The target was a STAS/SEC14 domain-containing protein from Xanthomonadaceae, with the sequence: MYEPLPSADHIGAYRFTGTLDRADYDACIADVEARLQRHGRIGIYCELDGFTGLTLPALGRDLEYAWRNFGQYHRFARVAVVTTPGFVAGMTQFASHFLPNTEVKVFAPDARVMAQNWVTDFDPEQDSADAD

The starting design was a 94-residue minibinder, with the sequence: SERLALIAFIAARFAFFVEEDARLEAEDITLVARKRYESDNTQVVEFEFRDEDGELLESFEFRARLDADGNFYGELDGDEDAIFDLLRRFLRSQ

Here is the predicted structure of the unmutated complex.
Amino acid sequence: MYEPLPSADHIGAYRFTGTLDRADYDACIADVEARLQRHGRIGIYCELDGFTGLTLPALGRDLEYAWRNFGQYHRFARVAVVTTPGFVAGMTQFASHFLPNTEVKVFAPDARVMAQNWVTDFDPEQDSADAD
Amino acid sequence: SERLALIAFIAARFAFFVEEDARLEAEDITLVARKRYESDNTQVVEFEFRDEDGELLESFEFRARLDADGNFYGELDGDEDAIFDLLRRFLRSQ
């Protein structure tokens, strides 16, 4: 299940619970893309609360997005992932090695406020072309 | 290499987003993934590309391990160039 959360305009904030279907994935990406239309760089705040993954149709959309946009992630200044310690947290840190211009941090569930403050704390109007 | 990085990025998404087996069909190529656990902290995703007749074109695996300090290690075992070309073909034909 996908749930948008209240956030600053340059931050996409989301809670993912259970399995996301194609409609959930598409809705989340539409919100991300709308914020990218309004800002040079954005942040992403994700809460993984009982998250179990994507349906196969959603995964197909995700792989297409990832392939098409690989190397284009410099417009994501910061990504905060709120999750319990374990494999998911480790995978998030691993993925950050493929995102050299993006700061990625994992936060425990009791550090949500810290995560929200951290992910918001950058200048969204910096031109992403200057970052290259 | 950038090819290795992209392949690992794609493969890791299966370890992260898929709990069980996956079969993704494109126009003329199918990607099959089977996840297994070797231990509480080690997952292996076995991948196969198959043609429209079901014949194996290529296989590879991605091993994902979390150590005691919380560090993640990912290892790709397969022919990097063959995998990259088949991924490109698969994703173009969706």

The site was a largely hydrophobic, mostly helical surface spanning target residues Phe51 to Tyr73 and Gly86 to Leu99. The binder's first helix lay across it, its second helix met target Trp67, and its strands reached target Leu56, Phe87 and Phe94. All structures and outcomes here came from computational prediction, and none was tested experimentally.

## Glu2Asn, Val18Asn and Leu87His

Glu2Asn, Val18Asn and Leu87His were predicted to make a far looser binder than the starting design, the initial running best. Asn18, in a loop, gained hydrogen bonds to target Thr19 and the backbone of target Leu54, but neighbouring Phe17 lost its packing against target Phe51 and Leu54. His87 still met target Trp67, and position 2 remained peripheral. The new polar contacts perhaps failed to repay the lost hydrophobic ones.

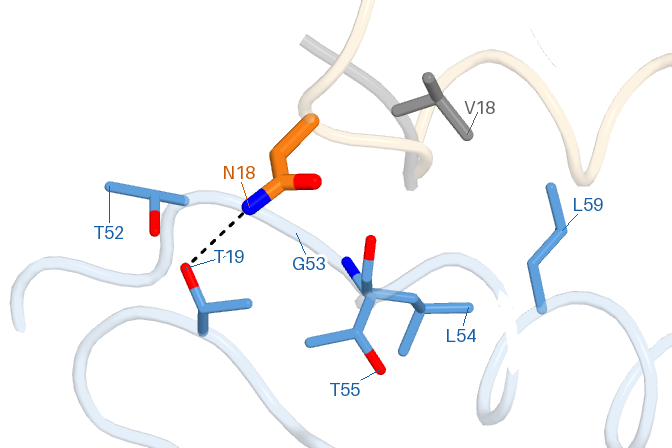
Val18Asn is shown with target Thr19, Gly53 and Leu54, the old side chain in gray, the new in orange and target residues in blue. In every panel, a dashed line is a polar contact in that particular model; the discussion ignores those that don't recur across predictions.

## Phe17Leu

Between the running best and the Phe17Leu variant, the better predicted binder was the running best. Leucine kept this first-helix position's contacts with target Phe51, Leu54 and Leu59, so local contacts did not explain the result. Farther away, binder Ala64 and Leu66 lost touch with target Phe87.

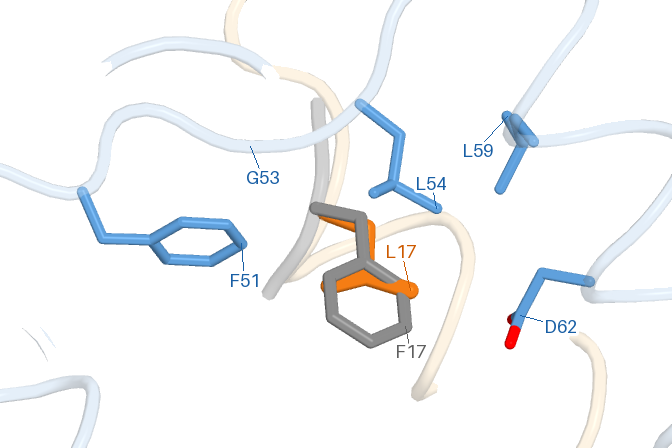
Phe17Leu is shown with target Phe51, Leu54 and Leu59.

## Arg13Glu

The predicted effect of Arg13Glu was weaker binding. From the first helix, arginine had formed a salt bridge with target Asp62 and rested against target Leu63 and Ala66. Glutamate lost these contacts and put a negative charge near Asp62, probably turning attraction into repulsion.

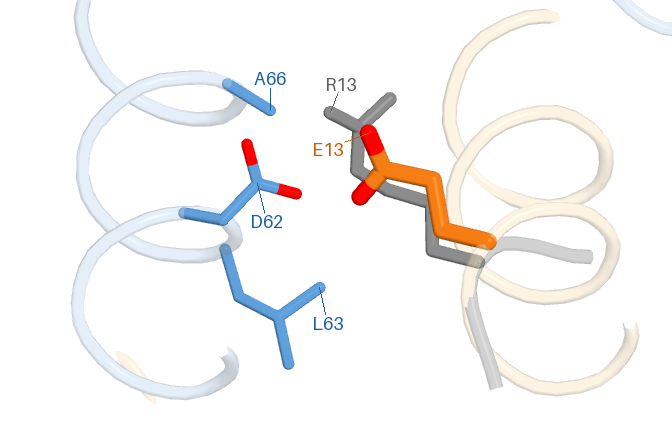
Arg13Glu is shown with target Asp62, Leu63 and Ala66.

## Phe72Tyr

With Phe72Tyr in place, the binder was predicted to underperform the running best. Both rings, on the fifth strand, contacted target Phe87, Gly90, Met91 and Phe94, but binder Phe62 no longer reached Phe94. The added hydroxyl may have fitted poorly in this snug, nonpolar patch.

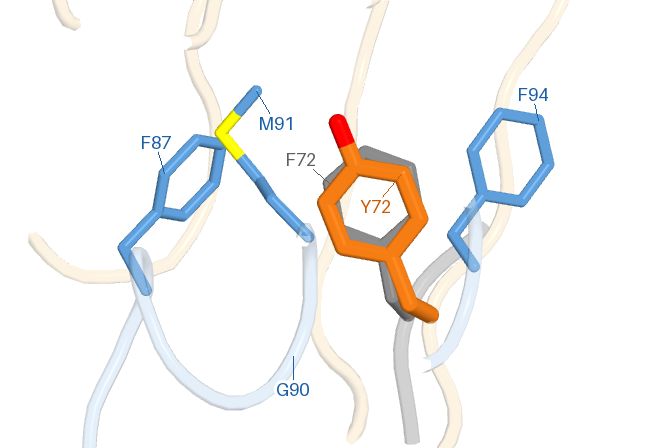
Phe72Tyr is shown with target Phe87, Gly90, Met91 and Phe94.

## Phe17Val, Gly74Lys and Leu91Phe

Adding Phe17Val, Gly74Lys and Leu91Phe left predicted binding about the same, and they were not kept. The short Val17 lost all steady target contact. Meanwhile Lys74, on the fifth strand, reached target Phe98, and Phe91, on the second helix, added target Glu64 to leucine's partners, Leu63 and Trp67. Gains and losses may have cancelled.

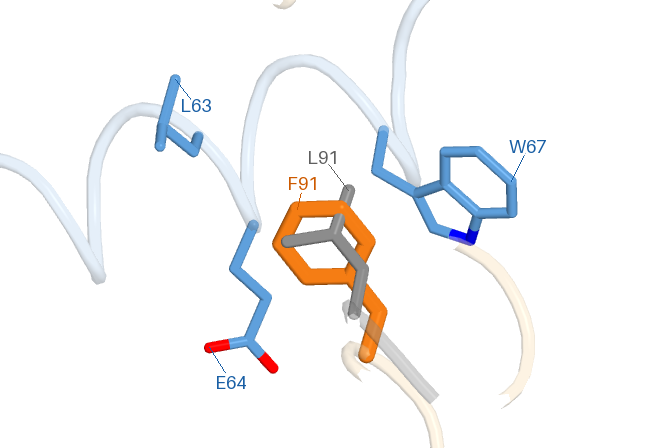
Leu91Phe is shown with target Leu63, Glu64 and Trp67.

## Gln94Leu

The Gln94Leu variant, set against the running best, was a weaker predicted binder. The binder's terminal residue moved from target Glu64 to Gly60, while binder Phe84 and Leu87 lost contact with target Trp67. A shift of the second helix may have been responsible.

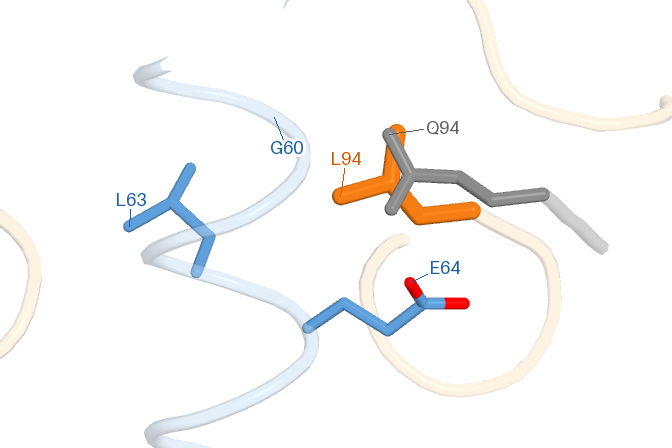
Gln94Leu is shown with target Gly60, Leu63 and Glu64.

## Leu6Val, Phe72Trp and Gln94Lys

Leu6Val, Phe72Trp and Gln94Lys were expected to make the binder far looser than the running best. Val6 still met target Trp67 and Phe70, but Lys94 only grazed target Glu64, and Trp72 lost target Met91 and Phe94. Binder Leu66 also left target Gly86 and Phe87. Tryptophan may have been too bulky, although its effect was not isolated.

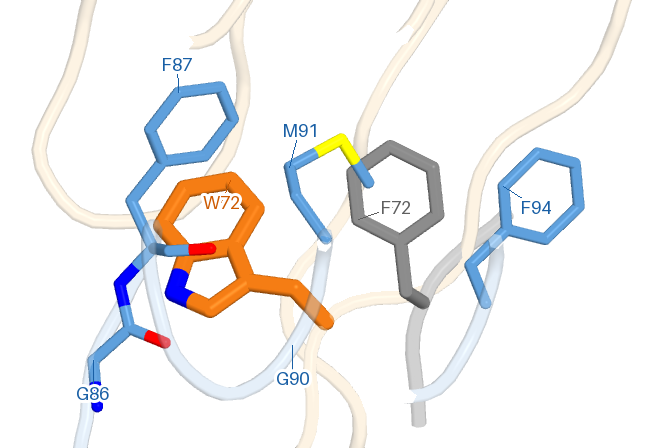
Phe72Trp is shown with target Phe87, Gly90, Met91 and Phe94.

## Phe16Asp, Gln43Arg and Leu91Ala

Of the running best and the variant carrying Phe16Asp, Gln43Arg and Leu91Ala, the running best was by far the better predicted binder. Asp16, on the first helix, kept target Met91 but lost Phe51 and Val88. Ala91 lost target Leu63, while Arg43 preserved the contact with target Phe87. Placing a charge in a hydrophobic patch and shortening a packing side chain were both plausible costs.

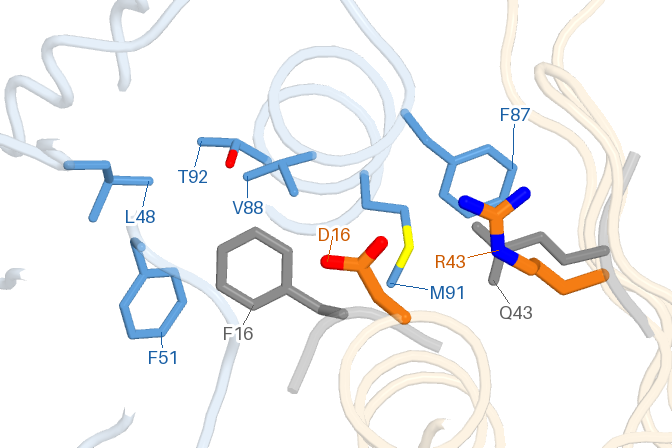
Phe16Asp and Gln43Arg are shown with target Phe51, Phe87, Val88 and Met91.

## Leu6Arg, Phe16Met and Leu91Phe

The predicted effect of Leu6Arg, Phe16Met and Leu91Phe was far stronger binding, and this variant became the running best. Arg6, on the first helix, kept leucine's contacts with target Trp67 and Phe70 and added a hydrogen bond to the Trp67 backbone. Flexible, nonpolar Met16 retained target Val88 and Met91 but not Phe51. Phe91 again added target Glu64, and binder Phe9 gained target Ala95 and Leu99. No single substitution could be credited.

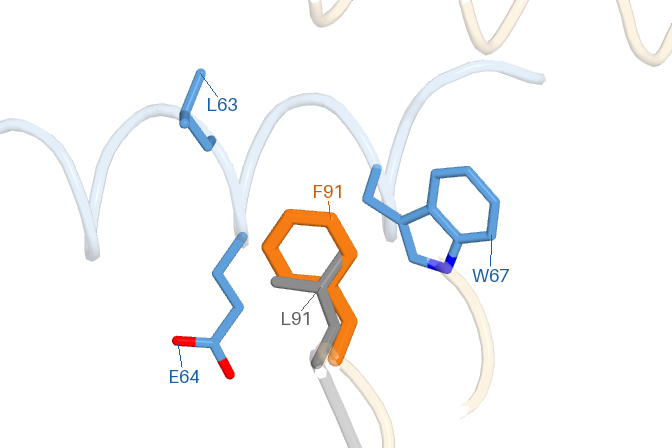
Leu91Phe is shown with target Leu63, Glu64 and Trp67.

## Arg13Lys, Glu19Thr and Asn41Tyr

With Arg13Lys, Glu19Thr and Asn41Tyr in place, the binder was predicted to roughly match the running best, which was retained. Lys13 preserved the salt bridge with target Asp62, suggesting that either positive side chain could serve. The two loop positions had little contact to lose: Thr19 still only brushed target Thr52, and Tyr41 had no steady partner.

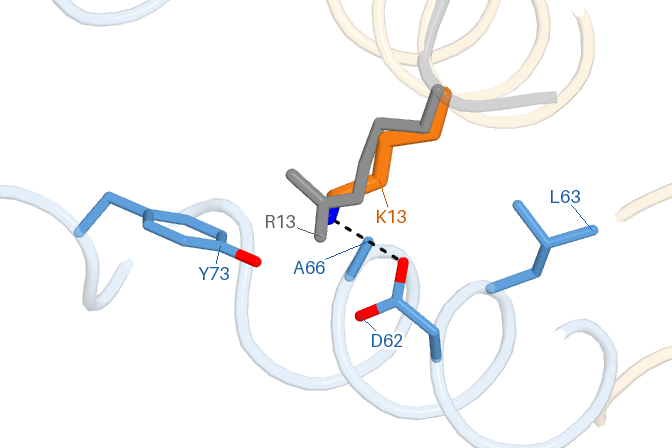
Arg13Lys is shown with target Asp62 and Ala66.

## Phe14Leu, Leu24His and Phe84Ser

Adding Phe14Leu, Leu24His and Phe84Ser made predicted binding far weaker. Leu14 kept target Leu59 and Leu63. On the first strand, however, His24 largely gave up leucine's packing against target Leu56, Leu59 and Gly60, and on the second helix Ser84 scarcely reached target Trp67. The polar replacements probably left two hydrophobic patches poorly covered.

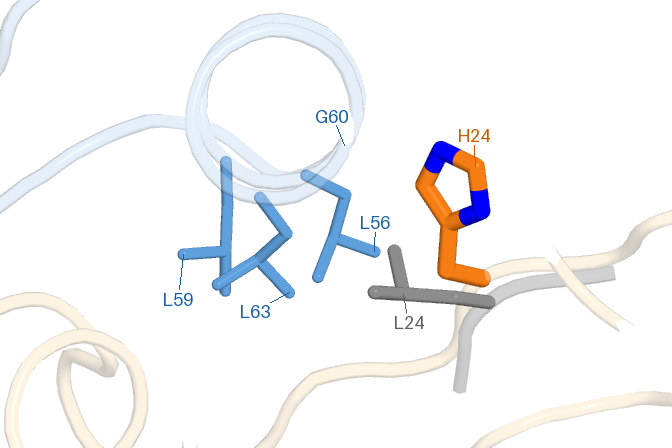
Leu24His is shown with target Leu56, Leu59 and Gly60.

## Ala8Leu

The Ala8Leu variant was a stronger predicted binder than the running best, and replaced it. On the first helix, alanine had contacted only target Phe98, whereas leucine reached Phe94 as well. The longer side chain probably buried more of this aromatic surface.

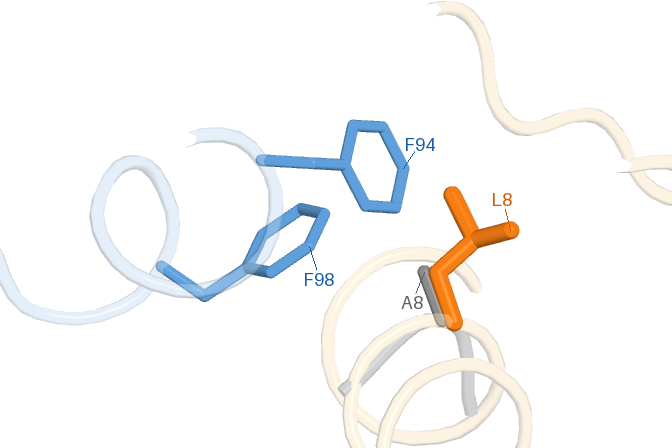
Ala8Leu is shown with target Phe94 and Phe98.

## Ala22Gly

Ala22Gly was expected to make the binder neither tighter nor looser, and was not kept. Both residues, on the first strand, only skimmed target Leu56, so the methyl group apparently contributed little. Binder Val18 and Leu24 lost contact with target Leu59 without evident cost.

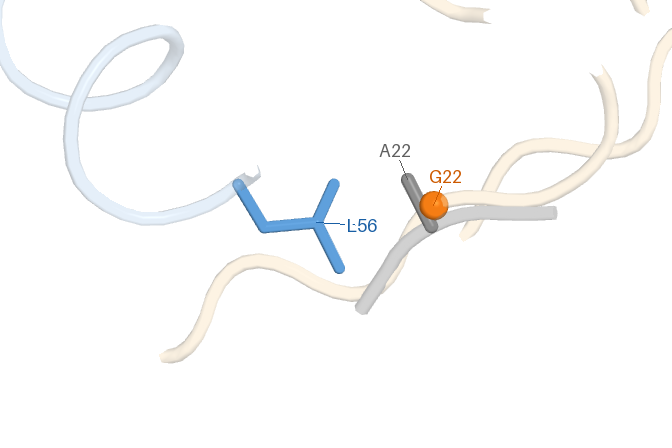
Ala22Gly is shown with target Leu56.

## Ser93Pro

Between the running best and the Ser93Pro variant, neither was clearly the better predicted binder, so serine stayed. It had no steady target contact, and proline merely brushed target Arg68. Proline can disrupt helices, but was probably tolerated here at the very end of the second.

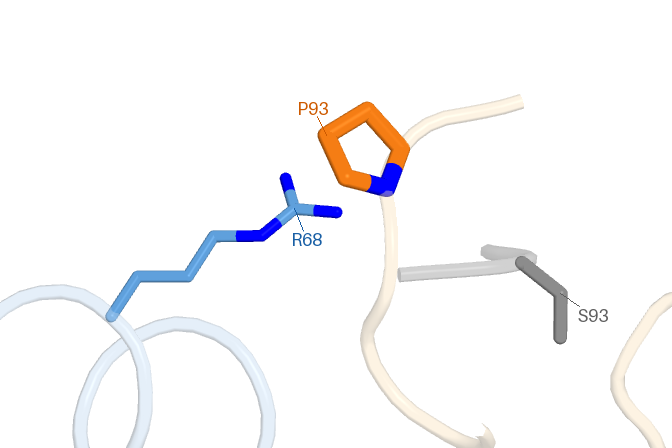
Ser93Pro is shown with target Arg68, the old binder laid onto the new pose.

## Phe9Val

The predicted effect of Phe9Val was weaker binding. From the first helix, the ring had occupied a pocket lined by target Ala66, Phe70, Tyr73, Ala95, Phe98 and Leu99. Valine reached only Phe98, presumably leaving the pocket underfilled.

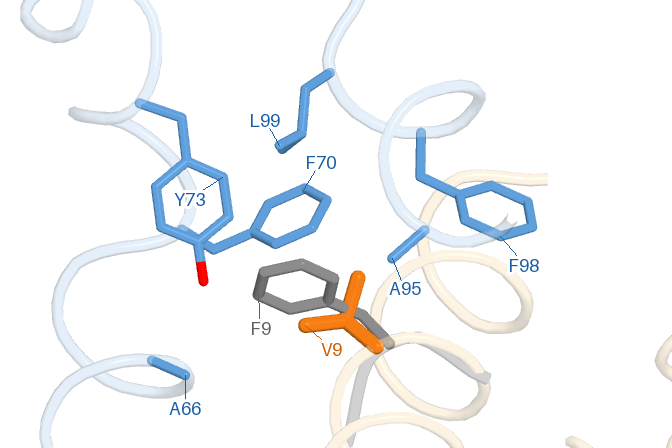
Phe9Val is shown with target Ala66, Phe70, Tyr73, Ala95, Phe98 and Leu99.

## Phe9Met, Ile10Ser and Phe84Arg

With Phe9Met, Ile10Ser and Phe84Arg in place, the binder was predicted to fall far short of the running best. Met9 kept much of the pocket but lost target Ala66 and Ala95. Ser10 gave up isoleucine's packing against target Leu63, Ala66 and Trp67. Arg84 hardly reached Trp67, and binder Arg6 lost its hydrogen bond there. Uncovering this tryptophan probably contributed.

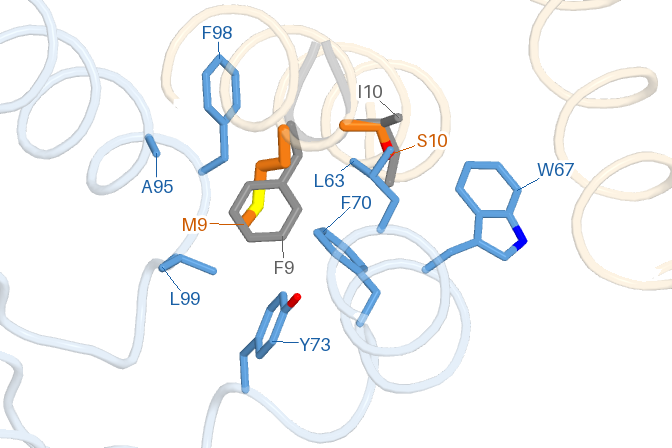
Phe9Met and Ile10Ser are shown with target Leu63, Trp67, Phe70, Tyr73 and Phe98.

## The final design and the target's preferences

The best design carried Leu6Arg, Ala8Leu, Phe16Met and Leu91Phe. Its interface was confidently modelled, and it was predicted to bind far better than the starting design.

Its sequence was: SERLARILFIAARFAMFVEEDARLEAEDITLVARKRYESDNTQVVEFEFRDEDGELLESFEFRARLDADGNFYGELDGDEDAIFDLLRRFFRSQ

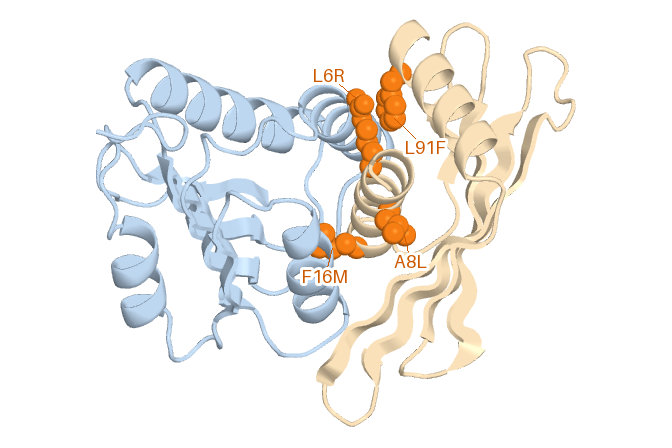
The whole final complex is shown with the target in pale blue, the binder in pale orange and the side chains that differ from the start as orange spheres.

The predictions favored broad hydrophobic coverage, led by the binder's first helix. Single substitutions supported phenylalanine at binder position 9 in the pocket around target Phe70 and Tyr73, leucine at 8 against target Phe94 and Phe98, and phenylalanine at 72 against target Phe87 and Met91. Phenylalanine also outperformed leucine at 17, although valine was tolerated alongside other changes. Position 13 called for a positive charge opposite target Asp62, and glutamine was preferred to leucine at 94.

Combined substitutions suggested, less directly, nonpolar side chains at binder positions 10, 84, 87 and 91 around target Trp67, at 16 beside target Val88 and Met91, and at 24 beside target Leu56 and Leu59. They also supported arginine at 6, bonded to the Trp67 backbone. Binder positions 19, 22, 41 and 93 tolerated the changes tried. The predictions argued against a negative charge at 13, a small residue at 9, a larger aromatic at 72, and polar replacements on the hydrophobic patches.